Nanobody swaps against a DUF1579 domain-containing protein

The target, a DUF1579 domain-containing protein from Cytophagales: MKNLLLICILLGSVSPANAQETSNPAIEKLAFLEGKWTGPAWISLGPNNSKTLTQKEDVQLMLNKNVLHVEGIGSENGKVLFHALGIISYNKQTEKYNFRAYRETGLSVDAYFIPKGEKWIEWGFDIGNGAKVKYNIRINEKGQWHEVGEFSPDGNKWYKNFEMTLDKTI
The starting nanobody, which is the first parent sequence, with both chains numbered straight along the residues shown: QVQLQESGGGLVQAGGSLRLSCAASGNILDLILLGWYRQAPGKEREFVAAIFLSGVTGYADSVKGRFTISRDNAKNTVYLQMNSLKPEDTAVYYCASILSDYWGQGTQVTVSS

Structure prediction before any mutation:
Amino acid sequence: MKNLLLICILLGSVSPANAQETSNPAIEKLAFLEGKWTGPAWISLGPNNSKTLTQKEDVQLMLNKNVLHVEGIGSENGKVLFHALGIISYNKQTEKYNFRAYRETGLSVDAYFIPKGEKWIEWGFDIGNGAKVKYNIRINEKGQWHEVGEFSPDGNKWYKNFEMTLDKTI
Amino acid sequence: QVQLQESGGGLVQAGGSLRLSCAASGNILDLILLGWYRQAPGKEREFVAAIFLSGVTGYADSVKGRFTISRDNAKNTVYLQMNSLKPEDTAVYYCASILSDYWGQGTQVTVSS
């Protein structure tokens, strides 16, 4: 005797009556990042030592413009050395952005994400006991995505260890 | 693809010293920020010290002044010099590639009173 398993899919009704395909204005303000971008990324490896990667960023407004999806790929001579995904969302109750990011290694972080002015974003996270990383994204006068990354061992002194300059390609 | 191999753990009396080593290999981006974490029985893993490829360091408050992290970039090896050891320093010590979430197998440090 075989049991028939009935799978009941509970479909929640959403009223279609009110044009509530509402996008989030806080996320729409990030539309200046949307598109495909490519350019050099400089990474410090120590005093007088550095590496330059080819960086690509693919940025999309998703989920009815309620989230921003970011995919970054850094490569050297065609070999991928860095691959990350991020989702930026906005919490209306706390009035703060959330930034959840993942690397190809399985690393995940919750970063702060703060608009600081016209086409200017600061984001970063804590790495333990007062040590921090922060990044500043600006669109420069040439329309390029310019980003500078910094590290602080104590939250007071900051050391530049990253810089990229990307051109929009789509 | 990152390999992290700890060594140098052992049993030591309070007030003593140990030097841990971590041999690292892999993608240079995953070697930029290396460090040490520790986990005592029944406790969560906690940060101990970190060092950038540039030589910039950071320490947990509980170990500041007693522990020194250093690295030899030619050998891709990170060291933790642990001085003035206390029984509360007893833990498994893990080498980590912090920005990539790679971990070594751990090395036991036991500090007897």
The structures and effects described here are computed by a structural model; they are plausible, but nobody has measured them.

1. Trial 1. At binder position 28, in CDR1, what happens when a branched hydrophobic side chain gives way to a smaller one with a hydroxyl, Ile28Thr?
Prediction: the swap is disfavored by the calculation, so Ile28 stays. In the parent sequence, Ile28 rests against the target's Leu45 and Lys51. Thr28 keeps Leu45 but loses Lys51, and the backbone hydrogen bond from the binder's Ser100 to the target's Thr105 disappears too. A likely reason is that Thr offers less hydrophobic surface.

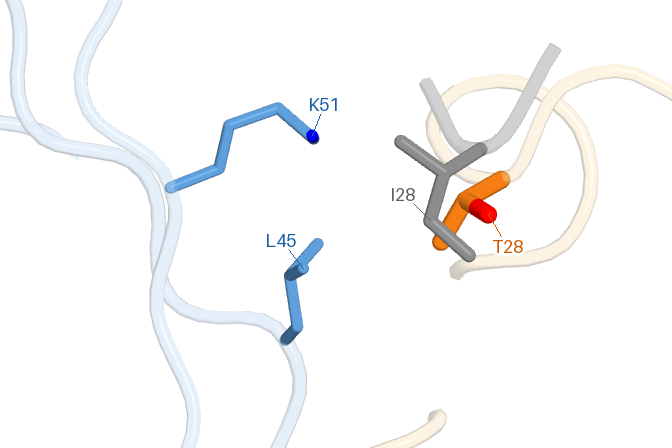
Close-up of Ile28Thr, with the old side chain gray, the new one orange and the target's Leu45 and Lys51 blue. Dashes in these pictures mark polar contacts in a single prediction; the text counts only contacts that most of the models share.

2. Trial 2. Also in CDR1, can an aromatic ring replace an acid, Asp30Tyr?
Prediction: the calculation disfavors it, and Asp30 is retained. Asp30 forms a salt bridge with the target's Arg103, although the target's Glu104, of like charge, is close by. Tyr30 instead hydrogen-bonds to Glu104 and lies against it. The salt bridge is gone, as are contacts from the binder's Ile32 to Leu45 and from Ser100 to Thr105. Tyr has no negative charge to offer Arg103, which probably matters most.

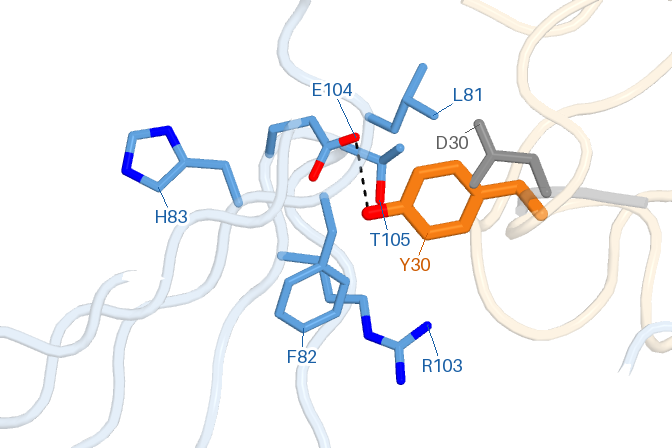
Close-up of Asp30Tyr, with the target's Leu81, Phe82, His83, Arg103, Glu104 and Thr105.

3. Trial 3. In CDR3, would a longer, amide-bearing side chain do better than a small one, Ser100Gln?
Prediction: disfavored by the calculation; the parent sequence is unchanged. Ser100 touches the target's Thr105 and makes a backbone hydrogen bond to it. For Gln100 the model gives no placement that can be trusted, so the contacts cannot say why the longer side chain fares worse.

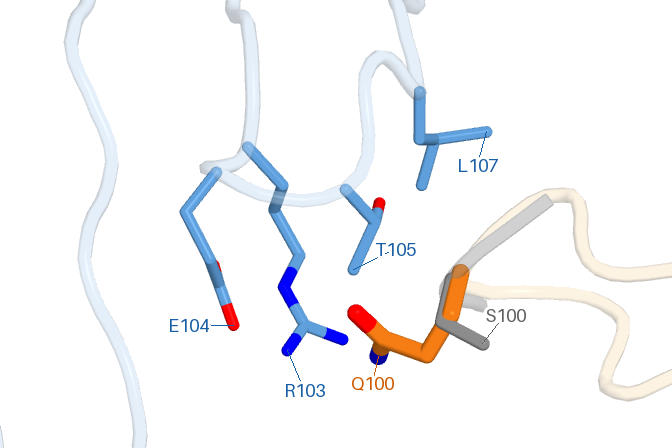
Close-up of Ser100Gln, laid onto the earlier design's pose, with the target's Arg103, Glu104, Thr105 and Leu107.

4. Trial 4. At the end of CDR1, how does the binder respond when a hydrophobic side chain becomes a small polar one, Leu33Ser?
Prediction: this swap, too, is disfavored by the calculation, and Leu33 remains. Leu33 makes only light contact with the target's Ile127, while the position of Ser33 is not modelled with confidence. Ser is smaller and more polar, a poorer partner for a hydrophobic neighbor, but with so little contact to begin with, that inference is tentative.

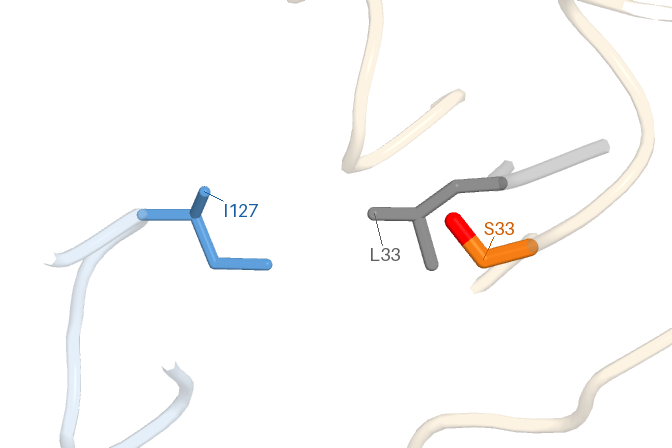
Close-up of Leu33Ser, with the target's Ile127.

5. Trial 5. In CDR2, what if an aromatic ring is traded for a smaller, flexible hydrophobic side chain, Phe52Leu?
Prediction: favored by the calculation. Leu52 is carried forward into a new parent sequence. Phe52 sits against the target's Phe151; Leu52 keeps that contact and adds Asn161. Around it, the binder's Leu29 gains Ile43 and Phe82, and Leu33 gains Phe151, while Ile32 loses Leu45 and Ser100 loses Thr105. Perhaps the smaller side chain lets neighboring residues settle closer to the target.

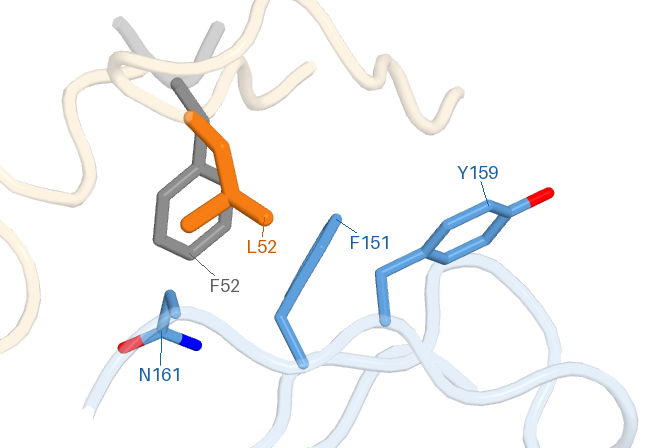
Close-up of Phe52Leu, with the target's Phe151, Tyr159 and Asn161.

6. Trial 6. If position 52 is trimmed further, to little more than a methyl group, does Leu52Ala help?
Prediction: the calculation disfavors this one, and Leu52 stays. Ala52 has no steady contact with the target, whereas Leu52 reaches Phe151 and Asn161. The binder's Phe47 also loses the target's Ala131. New contacts from Val56 to Pro153 and from Ser100 to Thr105 do not make up the difference. Ala is probably too small to fill the space.

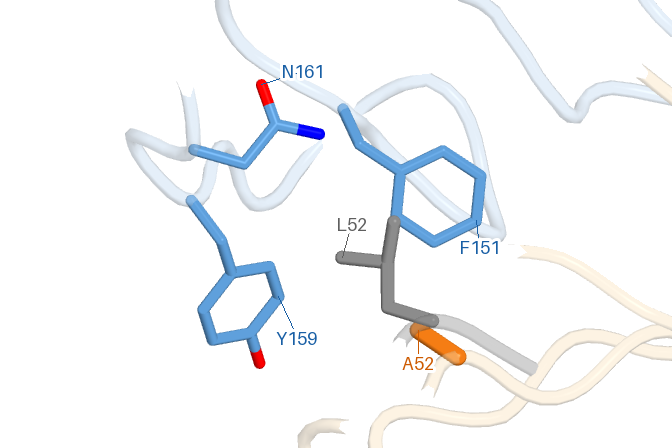
Close-up of Leu52Ala, with the target's Phe151, Tyr159 and Asn161.

7. Trial 7. Position 33 comes up again, now with an isomer: does it matter where the side chain branches, Leu33Ile?
Prediction: strongly disfavored by the calculation, so Leu33 is kept. Both side chains lie against the target's Phe151. The losses are elsewhere: the binder's Tyr37 gives up a hydrogen bond to the backbone of the target's Ile127, and Phe47 drops Gly128 and Ala131. As Leu and Ile match in size and polarity, side-chain shape is the likelier cause.

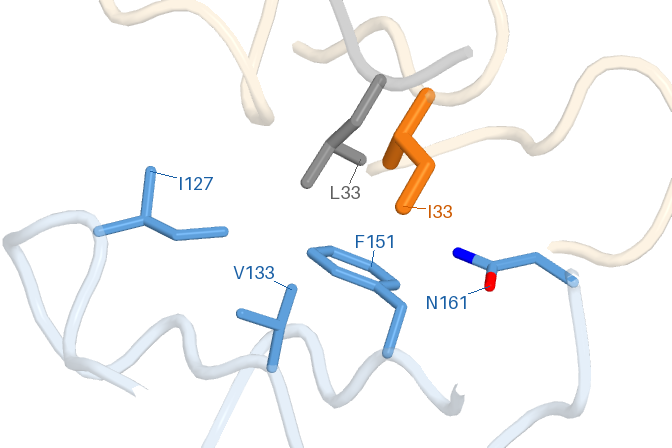
Close-up of Leu33Ile, with the target's Ile127, Val133, Phe151 and Asn161.

8. Trial 8. In CDR3, what follows when an acid becomes its neutral amide, at almost the same size, Asp101Asn?
Prediction: the calculation strongly favors the swap, and Asn101 joins Leu52 in the parent sequence. Asp101 has only slight contact with the target's Leu107 and Ser108. Asn101 hydrogen-bonds to the backbone of Ser108. With size nearly constant, the gain plausibly comes from replacing a charge with an amide that finds a polar partner.

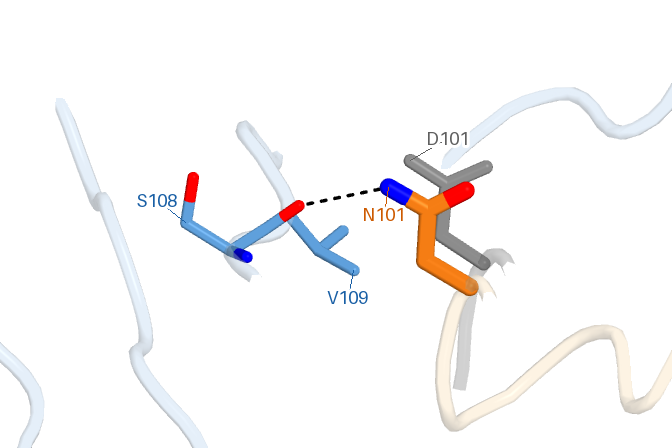
Close-up of Asp101Asn, with the target's Ser108 and Val109.

9. Trial 9. Back in CDR2, could a large aromatic side chain with a hydroxyl serve at position 52, Leu52Tyr?
Prediction: it is strongly disfavored by the calculation; Leu52 holds its place. The whole binding pose shifts. Tyr52 leaves the target's Phe151 and Asn161 for Gly46 and Pro47, and contacts made by the binder's Leu29 and Ile32 are reshuffled, with some gained and some lost. The likely reason is size: Tyr is much bulkier than Leu.

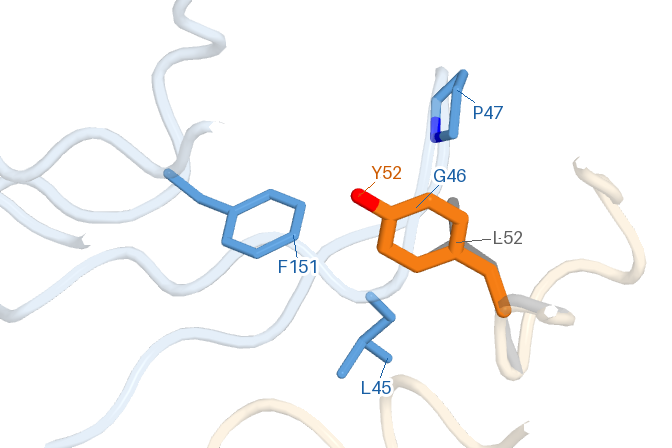
Close-up of Leu52Tyr, with the old binder laid onto the new pose and the target's Leu45, Gly46, Pro47 and Phe151.

10. Trial 10. Near the end of CDR2, is there room for an aromatic ring, Val56Phe?
Prediction: the answer is strongly disfavored, and Val56 remains. Val56 touches the target's Phe151 and Tyr159; Phe56 keeps only Tyr159. Elsewhere in the binder, Ile32 loses Asn161, Phe47 loses Ile127 and Leu99 loses Val133, against gains from Leu29 to Leu81 and Tyr102 to Thr105. The bulk of the ring probably disturbs its surroundings.

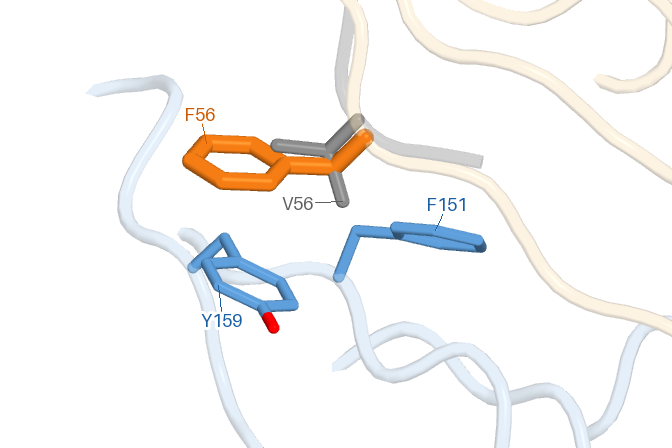
Close-up of Val56Phe, with the target's Phe151 and Tyr159.

11. Trial 11. Two swaps arrive together, one in CDR1 and one in CDR3: what does Ile32Trp + Asn101Leu do?
Prediction: as a pair, they are strongly disfavored by the calculation, and neither is carried forward. Trp32 keeps the target's Ile43 and Asn161 and adds a hydrogen bond to the backbone of Ser44. Leu101 touches Arg103, Leu107, Ser108 and Val109 but loses the hydrogen bond to the backbone of Ser108. The binder's Asp30 also loses its salt bridge with Arg103. Leu cannot replace the amide's hydrogen bond, which may contribute, but the trial does not separate the two swaps.

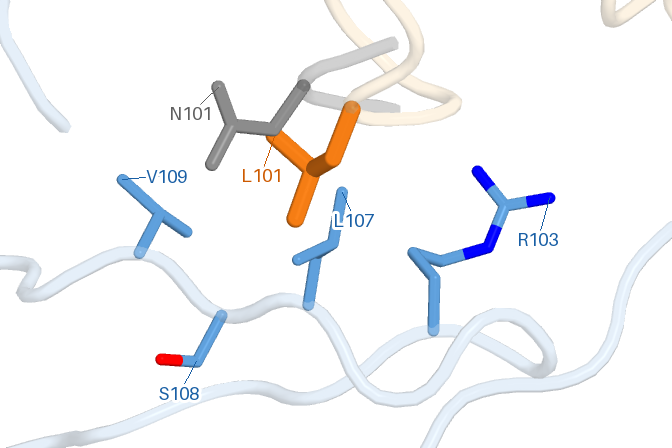
Close-up of Asn101Leu, with the target's Arg103, Leu107, Ser108 and Val109.

12. Trial 12. Can two CDR1 side chains be shortened at once, Leu29Val + Ile32Val?
Prediction: the pair is favored by the calculation, and both swaps enter the parent sequence. Val29 keeps the target's Ile43 and Phe82 but gives up Leu53; Val32 keeps Asn161 but gives up Ile43. The contacts, being fewer, do not explain the gain. Nor can it be credited to either swap alone.

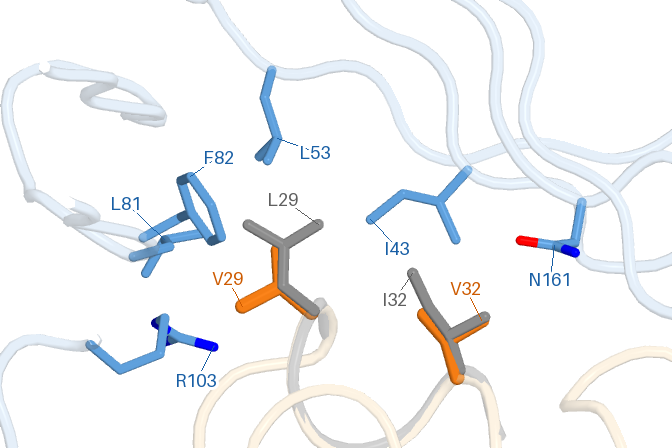
Close-up of Leu29Val + Ile32Val, with the target's Ile43, Leu53, Leu81, Phe82, Arg103 and Asn161.

13. Trial 13. In CDR2, does an aromatic side chain improve on an aliphatic one at the neighboring position, Leu53Tyr?
Prediction: the calculation neither favors nor disfavors it, and Leu53 stays. Leu53 and Tyr53 alike lie against the target's Leu45. Both offer hydrophobic surface to that residue, which may be why the exchange costs nothing and gains nothing.

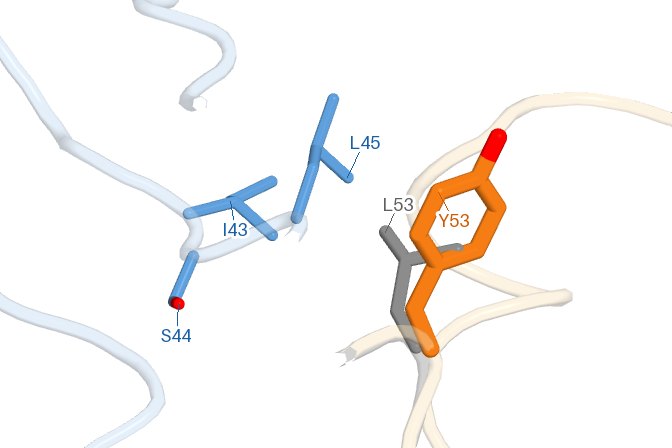
Close-up of Leu53Tyr, with the target's Ile43, Ser44 and Leu45.

14. Trial 14. Position 100 returns: what does one extra methyl group do in CDR3, Ser100Thr?
Prediction: no real change by the calculation, so Ser100 is kept. Either side chain only grazes the target's Arg103 and Leu107. The binder's Val32 loses its contact with Asn161, without a visible penalty. Ser and Thr are both small and carry a hydroxyl, so a near tie is unsurprising.

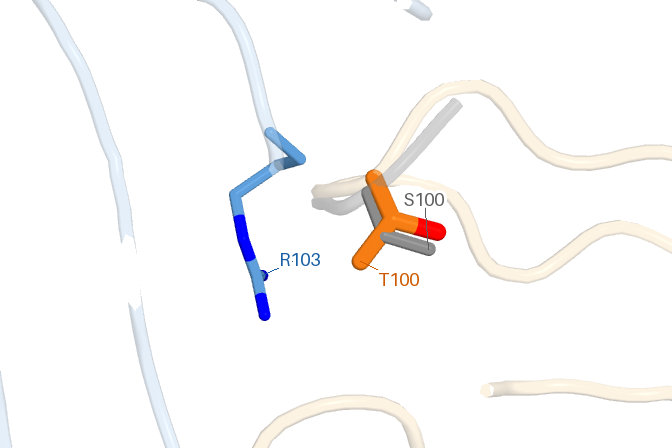
Close-up of Ser100Thr, with the target's Arg103.

15. Trial 15. With Ile28 still in CDR1, does moving the branch point matter here, Ile28Leu?
Prediction: the two versions come out level, the swap being neither favored nor disfavored, and Ile28 remains. Ile28 sits against the target's Lys51; Leu28 does the same and adds Leu45. That extra contact brings no predicted gain. The similar size and hydrophobicity of the two side chains fit the result.

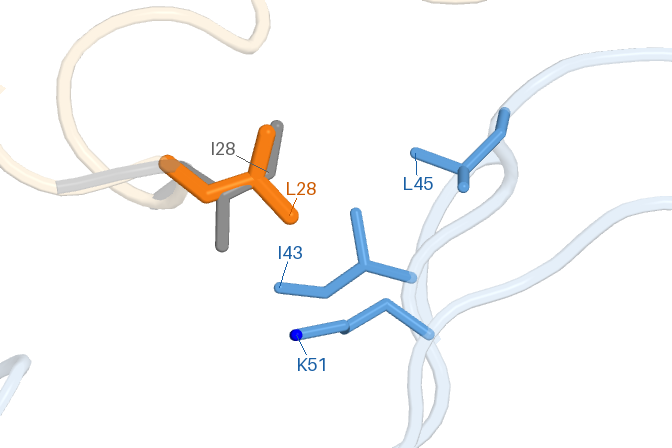
Close-up of Ile28Leu, with the target's Ile43, Leu45 and Lys51.

16. Trial 16. What is the effect of trimming CDR2 while restoring an acid in CDR3, Val56Ala + Asn101Asp?
Prediction: the calculation strongly disfavors the combination, and the parent sequence keeps Val56 and Asn101. Ala56 retains the target's Tyr159 but loses Phe151. Asp101 touches Leu107 and no longer hydrogen-bonds to the backbone of Ser108. The binder's Asn27 also loses its hydrogen bond to the backbone of Leu81. The lost Asn101 bond recalls trial 8 in reverse, yet the shares of the two swaps remain unknown.

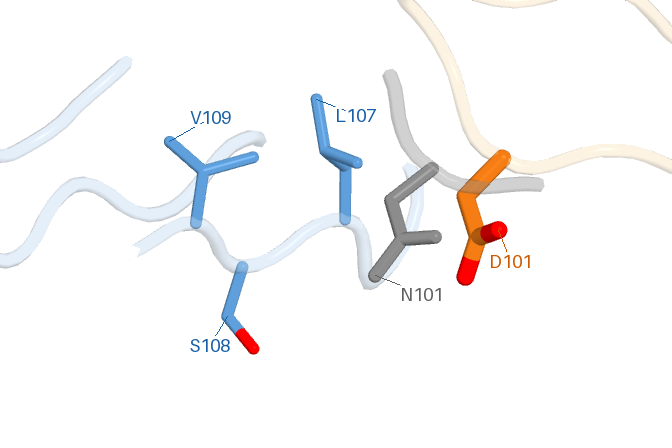
Close-up of Asn101Asp, with the target's Leu107, Ser108 and Val109.

17. Trial 17. Does the hydroxyl at position 57 in CDR2 earn its place, Thr57Ala?
Prediction: the swap leaves the design about level, neither favored nor disfavored by the calculation, and Thr57 stays. Thr57 only skims the target's Phe151 and Pro153, and Ala57 only skims Pro153. With so little contact at stake, a small effect is to be expected.

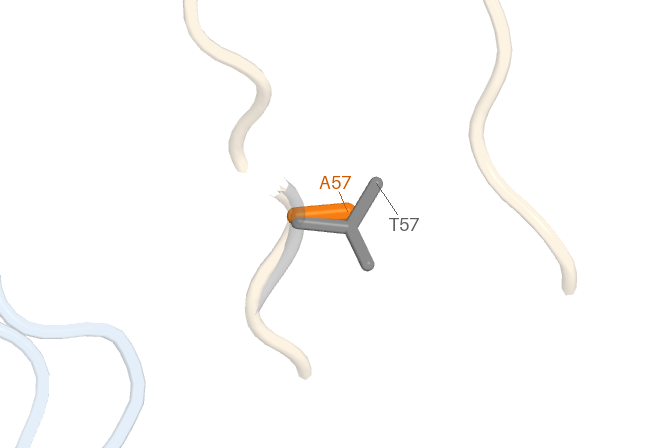
Close-up of Thr57Ala, with no target residue close enough to be drawn.

The overall best is the parent sequence left by trial 12, which carries Leu29Val, Ile32Val, Phe52Leu and Asp101Asn and is strongly favored by the calculation over the starting design: QVQLQESGGGLVQAGGSLRLSCAASGNIVDLVLLGWYRQAPGKEREFVAAILLSGVTGYADSVKGRFTISRDNAKNTVYLQMNSLKPEDTAVYYCASILSNYWGQGTQVTVSS

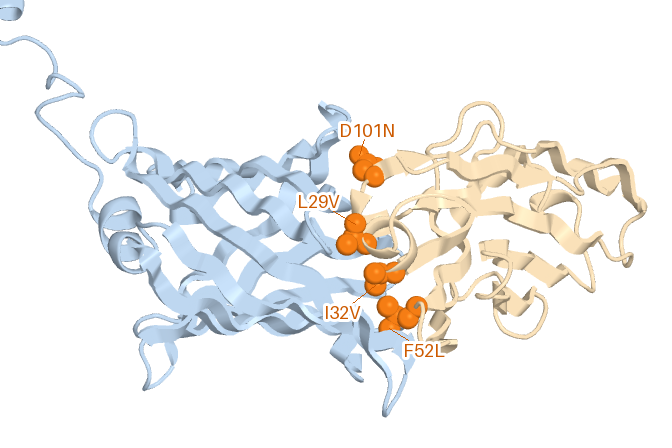
The whole final complex, with the target pale blue, the binder pale orange and the side chains that differ from the start as orange spheres.

What does this target want from a binder? The predictions favor a medium-sized hydrophobic side chain at binder position 52, against the target's Phe151 and Asn161: Leu does better than Phe, Ala or Tyr. Position 33 favors Leu over both Ser and Ile, so hydrophobicity alone is not enough there. Position 56 favors Val over Phe; Ala was tried only alongside another swap, so its own effect is open.

Position 101 favors Asn, whose side chain hydrogen-bonds to the backbone of the target's Ser108. Asp is worse in the single swap, while Leu was tested only in a pair. Position 30 favors Asp, facing the target's Arg103, over Tyr. Position 28 favors a hydrophobic side chain, Ile or Leu, over Thr. Val at 29 and 32 is favored as a pair, for reasons the contacts leave unclear.

Some positions are tolerant: Leu or Tyr at 53, Ser or Thr at 100, and Thr or Ala at 57 come out level, though Gln at 100 is disfavored. The predictions advise against aromatic bulk at 52 and 56, against losing the acid at 30, and against judging a swap by its number of contacts alone.